# Antibody contacts on a DUF1450 domain-containing protein

The site on this DUF1450 domain-containing protein from Bacillota mixes exposed aromatic rings and acidic side chains with glycines and alanines that offer little beyond backbone. A binder has to cover the nonpolar parts while leaving the carboxylates and peptide groups with partners to replace the water it displaces.

Target sequence: MTEIKFCENNFTFGTEETMKKLKENYSNADVSVEPCLGYCGDCAVGPYALVNDEMIQADTADELYEKIKDMI

Starting antibody Fv: VH: QVQLVQSGAEVKKPGASVKVSCKASGYTETPTAIHWVRQAPGQGLEWMGWIATKSGKTNYAQKVQGRVTMTADTSTSTAYMDLRSLRSDDTAVYYCARYRFRLGKDVWGQGTTVTVSS VL: DIVMTQTPLSLSVTPGQPASISCKSSQSLLGYRGFYYLYWYLQKPGQPPQLLIYEASNRASGVPDRFSGSGSGTDFTLKISRVEAEDVGIYYCMQAYGMIFTFGQGTKVEIK

Here is the predicted structure of the unmutated complex.
Amino acid sequence: MTEIKFCENNFTFGTEETMKKLKENYSNADVSVEPCLGYCGDCAVGPYALVNDEMIQADTADELYEKIKDMI
Amino acid sequence: QVQLVQSGAEVKKPGASVKVSCKASGYTETPTAIHWVRQAPGQGLEWMGWIATKSGKTNYAQKVQGRVTMTADTSTSTAYMDLRSLRSDDTAVYYCARYRFRLGKDVWGQGTTVTVSS
Amino acid sequence: DIVMTQTPLSLSVTPGQPASISCKSSQSLLGYRGFYYLYWYLQKPGQPPQLLIYEASNRASGVPDRFSGSGSGTDFTLKISRVEAEDVGIYYCMQAYGMIFTFGQGTKVEIK
């Protein structure tokens, strides 16, 4: 089961929508959100998530979605 | 391929305001984060703040807190930095930037010279 | 805001000789998972800054291997093993630990 974690601070880049799409489309993935993932500097750069503890970053939240789905 | 293109030089008097624009060129979408950095003549770089262009959320350096407003217009892929109550020590080149770090090369605008003199 | 202090503020170096620049932060820049949010930039005359080193020790794409970064906690060092004419400019450390960034004062490197 793929574990996918989002940071609430990162929602400013549209990653809440990315998270919702993943929950809707991949019921076999463990999608969660935390107030802070400990990458606060990266929350001033762009969208990211942790996928099985690996940081996955993209230029946009939509691109982030596409990258993550290829890892599920 | 992508560029940040800034508005032209400005000359202002103390007490006035200045608004510098930063247009993202070559992008299909507005860059998600735009930072502003200034450099007074003969001085070092001073980070001013950043804006998340989609939400409009901002974070400002303490030194300019209360005098700066950063905004973005995603329909034109343009970010703005508005600095109010100008003083002579606000004379500087103002840069907009997109940090990318491990994602690739940073992108910096060409700079906008703002001169504040009586 | 985190204060970044560079030493020296100016260096005059004979071509081919090494150079070393120190950067100290007012608090630890250690992030989760052991990465340091410390970055080195070079501003060549008349140009915007360019990234040299990210996360304390990683060379950015296209940066020559004569540039290296090291350090931990609050103490960081940029080294140039053999200074060349194209390396002249002002070197800055920058912290990106949180959502507020700060630069050091800069170190001007000149050829003597």

Nothing here is measured: the structures are predicted, and each outcome comes from comparing how the modelled interfaces rate. Each variant is made from the template, meaning the best design so far, and judged against it. Antibody residues are marked heavy or light, and numbering is sequential along each chain, with no antibody scheme applied.

## The heavy-chain cradle and the light-chain edge

The first variant combines heavy A52F/R98N with light Y32T. In the template, heavy A52 lies against target T12 and F13, heavy R98 holds target D59 through a salt bridge and a hydrogen bond to its backbone, and light Y32 rests on target G38. In the prediction, this variant seems to bind far less strongly than the template. No reliable pose emerges. Crowding near target F13 and loss of the charge pair are both plausible causes, but they cannot be separated.

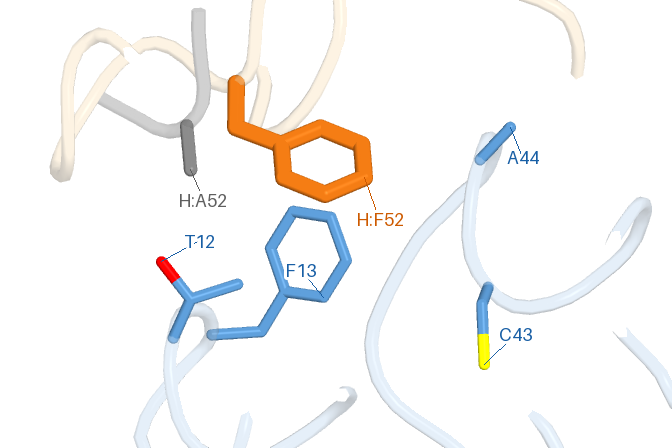
Heavy A52F near target T12, F13, C43 and A44, with the old side chain gray, the new one orange and the target residues blue. Here and below, any dashes link polar atoms that lie close in one sampled model; some don't hold up in repeat predictions, and the text doesn't count them.

Heavy W50L replaces a CDR-H2 tryptophan that spans target F13, C43 and A44. The mutation is predicted to weaken binding. The leucine cannot be placed with confidence, though it is probably too small to cover the surface that the flat indole does.

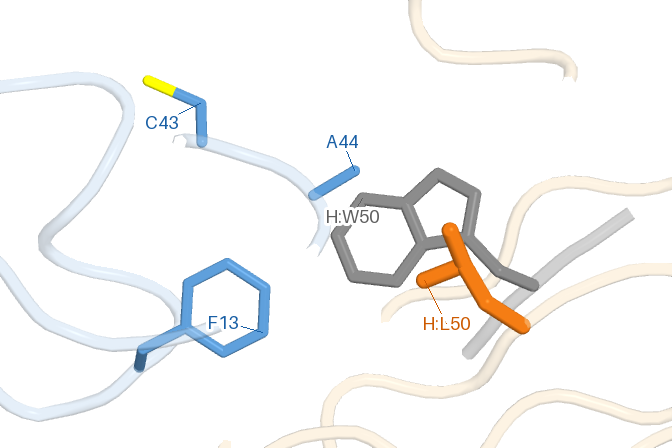
Heavy W50L beside target F13, C43 and A44.

Heavy T32N alters a CDR-H1 threonine that touches target F13 and P47. Predicted binding is roughly preserved in this mutant, and the template stays. The asparagine contacts target F13 and G46 and hydrogen-bonds to the backbone of target D59, while heavy A52 loses touch with target F13. The new bond may simply offset the lost packing.

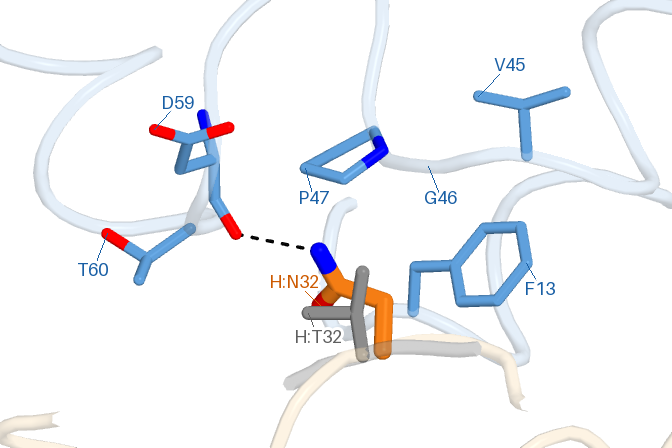
Heavy T32N among target F13, G46, P47 and D59.

Light Y32G removes the CDR-L1 ring that rests on target G38. It is likely a wash and is not kept. The glycine forms a main-chain hydrogen bond with the same target residue, which suggests that a close backbone approach can stand in for the ring.

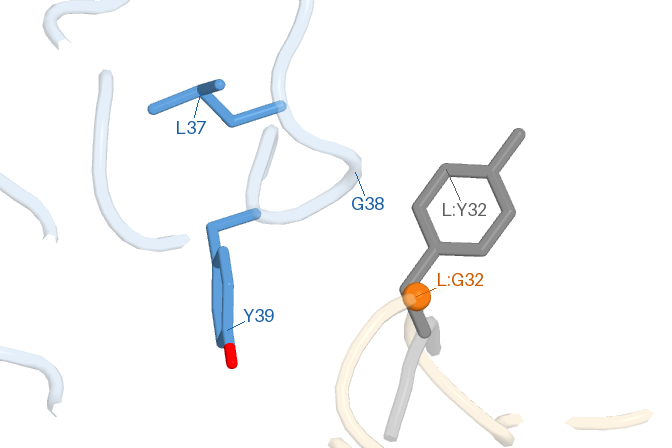
Light Y32G beside target L37, G38 and Y39.

## Loops around target F13 and Y39

Heavy K54Y comes with light Y37T/I100P. Heavy K54 only grazes target T12 and F13, light Y37 hydrogen-bonds to target D42, and light I100 has no lasting contact. The modelled variant appears to bind much less strongly than the template, and its pose is uncertain. Threonine may be too short to reach the aspartate, and proline may distort CDR-L3, but no single mutation can be blamed.

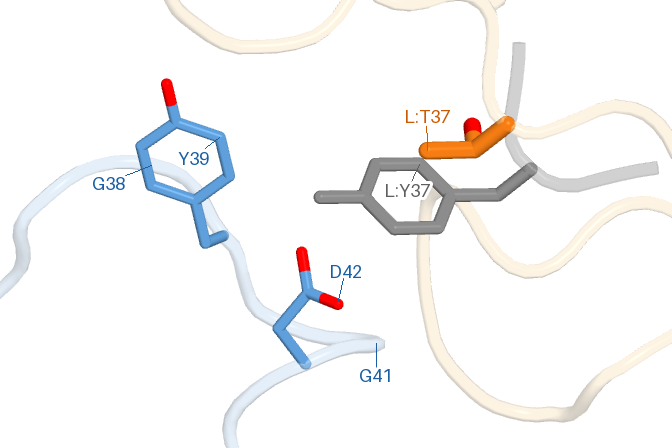
Light Y37T near target G38, Y39, G41 and D42.

Heavy A33M/A52H is paired with light Y32M. Heavy A33 sits against target F13 and V45, heavy A52 against target T12 and F13, and light Y32 against target G38. The combination sharply weakens computed binding and leaves no dependable structure. One reading, consistent with the variant carrying heavy A52F, is that the alanines flanking target F13 have little room to grow.

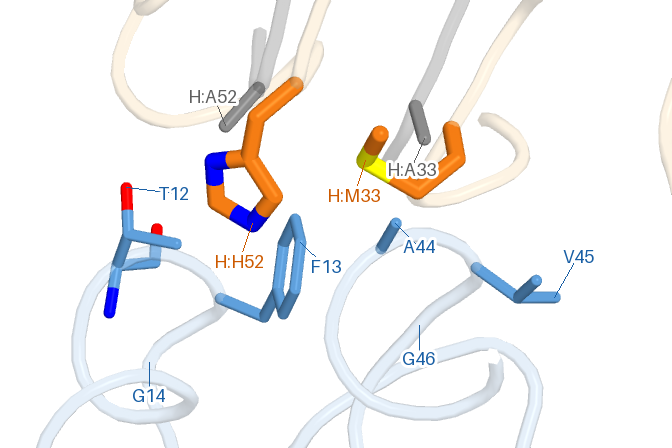
Heavy A33M/A52H around target T12, F13, A44 and V45.

The next variant joins heavy L103P to light R33S/Y97M. Heavy L103 leans on target Q57, light R33 lies along target Y39 and forms a salt bridge with target D53, and light Y97 shares a main-chain hydrogen bond with target G41. Predicted binding is diminished in this mutant. The new contacts are unresolved. A proline could both bend CDR-H3 and give up the leucine's packing, although the light-chain mutations may also contribute.

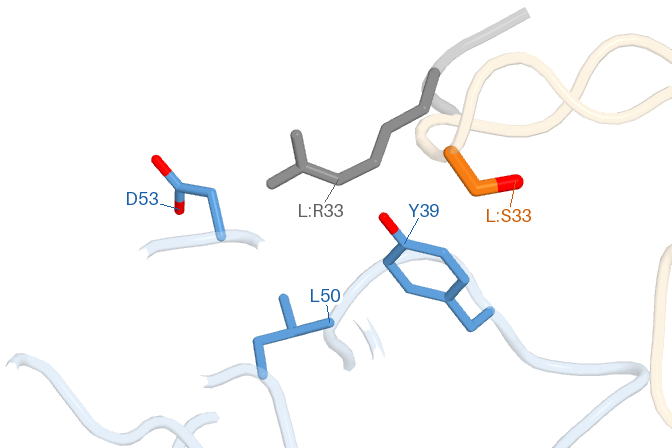
Light R33S near target Y39, L50 and D53.

Light Y32P, on its own, replaces the tyrosine over target G38. It is likely an improvement and becomes the template. The proline touches both target G38 and Y39. Its compact ring may fit this stretch closely while restricting the loop's motion, a combination that glycine cannot offer.

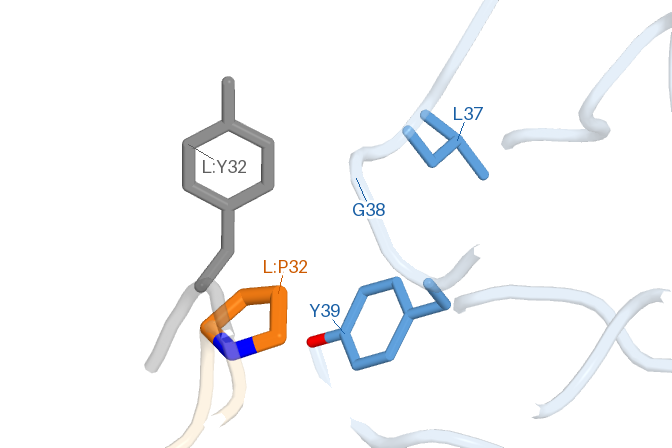
Light Y32P beside target L37, G38 and Y39.

Light G31N/F35Y/Y97L changes CDR-L1 and CDR-L3 together. Light G31 has no persistent contact, light F35 brushes target Y39, and light Y97 bonds to target G41 through its backbone. By prediction, the variant seems to bind more strongly than the template, and all three mutations are carried forward. Light N31 and Y35 both settle against target Y39, while light L97 keeps the backbone bond, which needs no particular side chain. Fuller enclosure of the target's tyrosine may explain the gain, but the credit belongs to the set.

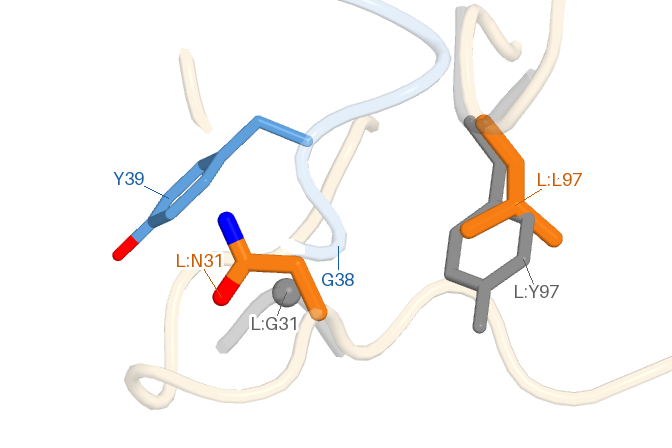
Light G31N/Y97L with target G38 and Y39.

## CDR-H3 and the flanking rims

Heavy Y99L replaces a CDR-H3 tyrosine that only skims target V45. The mutation weakens modelled binding. Leucine makes the same marginal contact, so the interface does not explain the loss; the tyrosine may help support the loop.

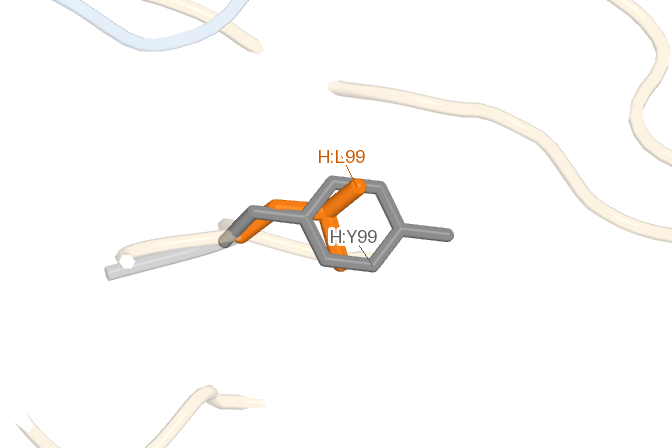
Heavy Y99L, with no target residue near enough to draw.

Heavy F101A/L103W is combined with light Y37W. Heavy F101 covers target V45, heavy L103 contacts target Q57 and A58, and light Y37 lies over target G41 and D42, hydrogen-bonding to the latter. Computed binding is greatly diminished in this mutant, with no trustworthy pose. Uncovering the valine, forcing in two indoles and removing a hydroxyl partner for the aspartate could each be costly.

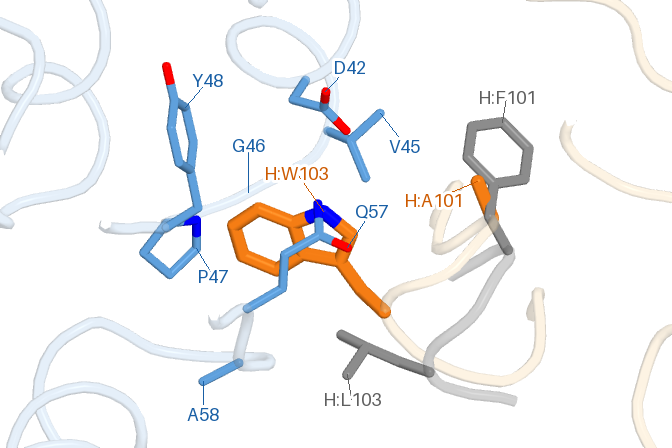
Heavy F101A/L103W laid onto the earlier design's pose, near target V45, Q57 and A58.

Heavy S55D and light R33G act on separate rims of the site. Heavy S55 touches and hydrogen-bonds to target T12, and light R33 contacts target Y39 and pairs with target D53. Together they are likely an improvement, and both enter the template. Heavy D55 keeps the serine's contacts, neighbouring heavy K54 now rests on target F13, and light G33 hydrogen-bonds to target Y39 through its backbone. The salt bridge to target D53 thus appears dispensable. Glycine may let CDR-L1 fit more closely, and aspartate may help position the lysine, but neither is tested alone.

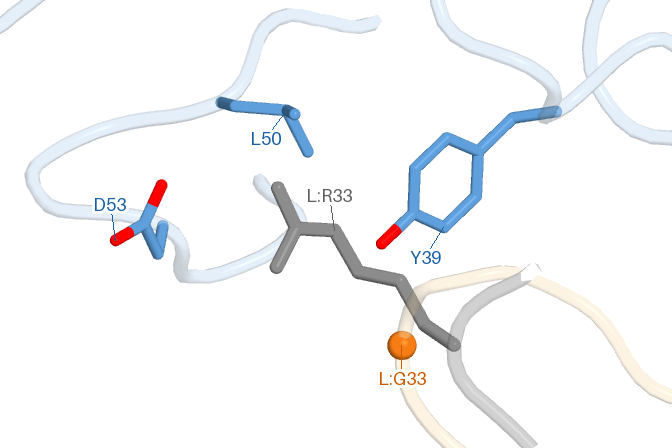
Light R33G near target Y39, L50 and D53.

Heavy R102S/D106G removes two CDR-H3 charges. Heavy R102 lies against target Q57, whereas heavy D106 makes no stable contact with the target. This variant looks, in the model, to bind far less strongly than the template. The serine scarcely reaches target Q57, and heavy L103 comes away from target Q57 and A58. New contacts of heavy Y99 with target V45 and light M99 with target A44 do not compensate. The pattern suggests that the loop has shifted.

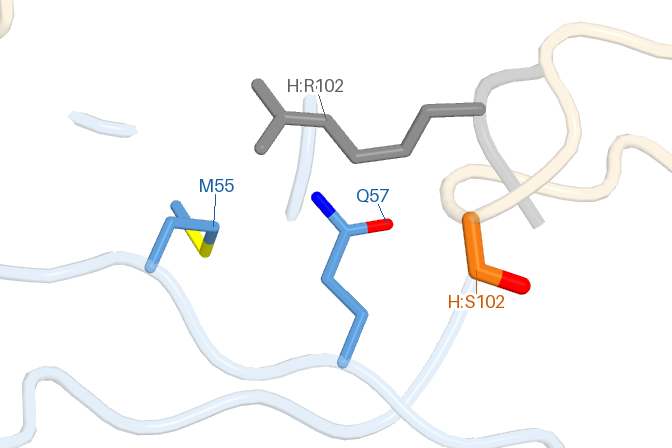
Heavy R102S beside target M55 and Q57.

Heavy Y99F accompanies light G33F. Heavy Y99 grazes target V45, and light G33 provides the backbone bond to target Y39. The pair is predicted to weaken binding. Heavy F99 remains peripheral, and light F33 covers target G38 and Y39 in place of the backbone bond. Light N31 and P32 lose their hold on target Y39, and heavy L103 leaves target A58, although heavy R102 gains a salt bridge to target D42 and light N31 a hydrogen bond to the backbone of target G38. The added ring may displace its neighbours, but the missing heavy-chain hydroxyl could also matter, given the result for heavy Y99L.

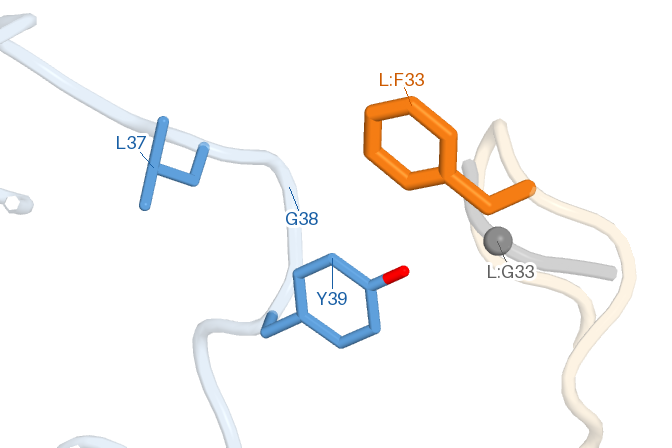
Light G33F near target L37, G38 and Y39, with the old binder laid onto the new pose.

Heavy R102S is next made alone, shortening the side chain that lies against target Q57. Expected binding is diminished in this mutant. The serine hydrogen-bonds to target Q57 and light Y37 picks up target Y39, yet heavy L103 again loses target Q57 and A58. The arginine probably helps seat the adjacent leucine. The larger loss with heavy D106G included suggests that this aspartate matters indirectly, perhaps by shaping the loop.

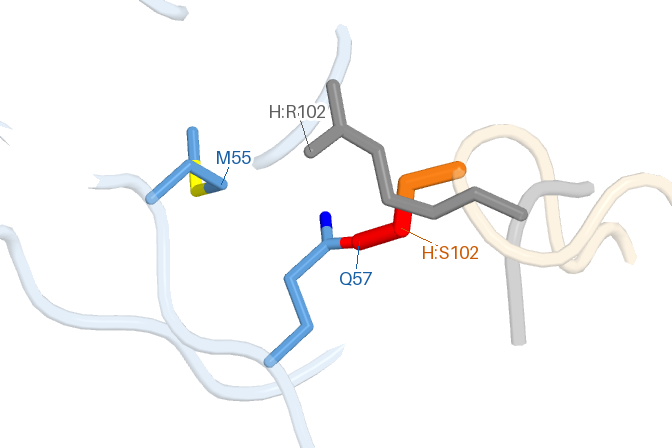
Heavy R102S with target M55 and Q57.

Heavy R100K keeps the positive charge of a residue that forms a salt bridge with target D59. It is likely a setback. Lysine retains the bridge and light Y37 gains contact with target Y39, so the contacts give no clear cause. Arginine's planar guanidinium may meet the carboxylate with better geometry.

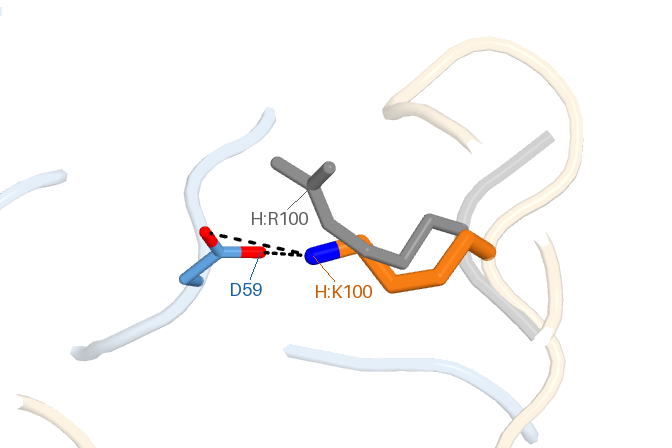
Heavy R100K beside target D59.

Heavy K54R makes the opposite exchange in CDR-H2, where the lysine rests on target F13 and G14. The variant seems, as computed, to bind about as strongly as the template, which is retained. Arginine touches the same residues, suggesting that either long side chain can supply this packing.

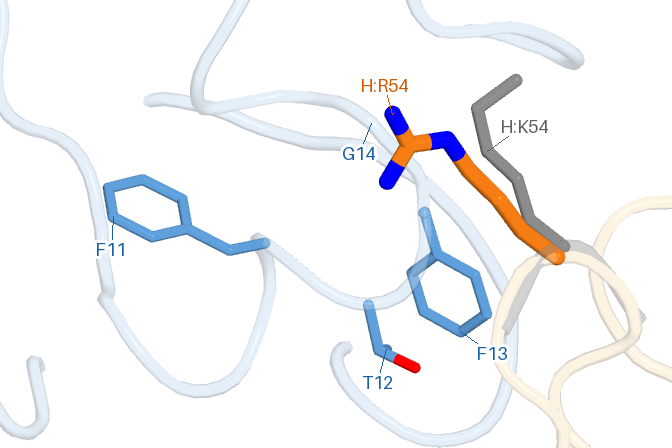
Heavy K54R near target F11, T12, F13 and G14.

## The whole interface

The best design carries heavy S55D and light G31N/Y32P/R33G/F35Y/Y97L. It rates far above the starting Fv, and its interface is predicted with confidence.

Final sequence: VH: QVQLVQSGAEVKKPGASVKVSCKASGYTETPTAIHWVRQAPGQGLEWMGWIATKDGKTNYAQKVQGRVTMTADTSTSTAYMDLRSLRSDDTAVYYCARYRFRLGKDVWGQGTTVTVSS VL: DIVMTQTPLSLSVTPGQPASISCKSSQSLLNPGGYYYLYWYLQKPGQPPQLLIYEASNRASGVPDRFSGSGSGTDFTLKISRVEAEDVGIYYCMQALGMIFTFGQGTKVEIK

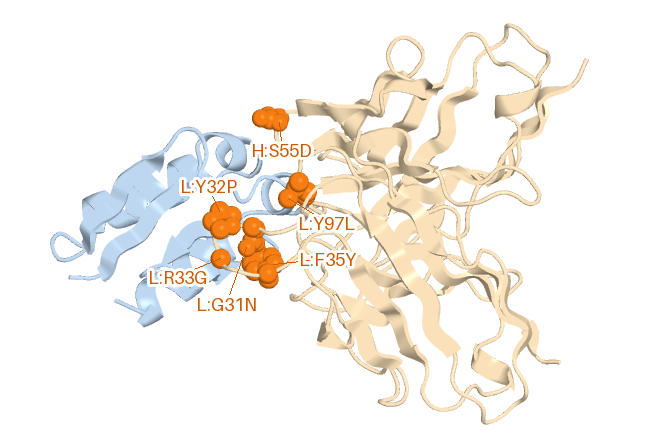
The final complex, with the target pale blue, the binder pale orange and the side chains that differ from the start as orange spheres.

Around target F13, the predictions favor a broad aromatic at heavy W50 and, on evidence from combined mutations, small residues at heavy A33 and A52. Heavy 32 tolerates asparagine, and heavy 54 takes lysine or arginine. In CDR-H3 they favor the original arrangement: heavy R98 and R100 at target D59, heavy F101 over target V45, and heavy R102 and L103 along target Q57.

Around target Y39, they favor a close-fitting CDR-L1, with compact light P32 and G33 flanked by light N31 and Y35. The hydroxyls of light Y35 and Y37 serve target D42, and light 97 holds target G41 through its backbone.

The predictions argue against adding bulk at the alanines beside target F13, shortening the CDR-H3 arginines, or treating heavy Y99 and D106 as free positions because they make little or no contact. A new hydrogen bond or salt bridge is not expected to help here when it comes at the cost of neighbouring packing.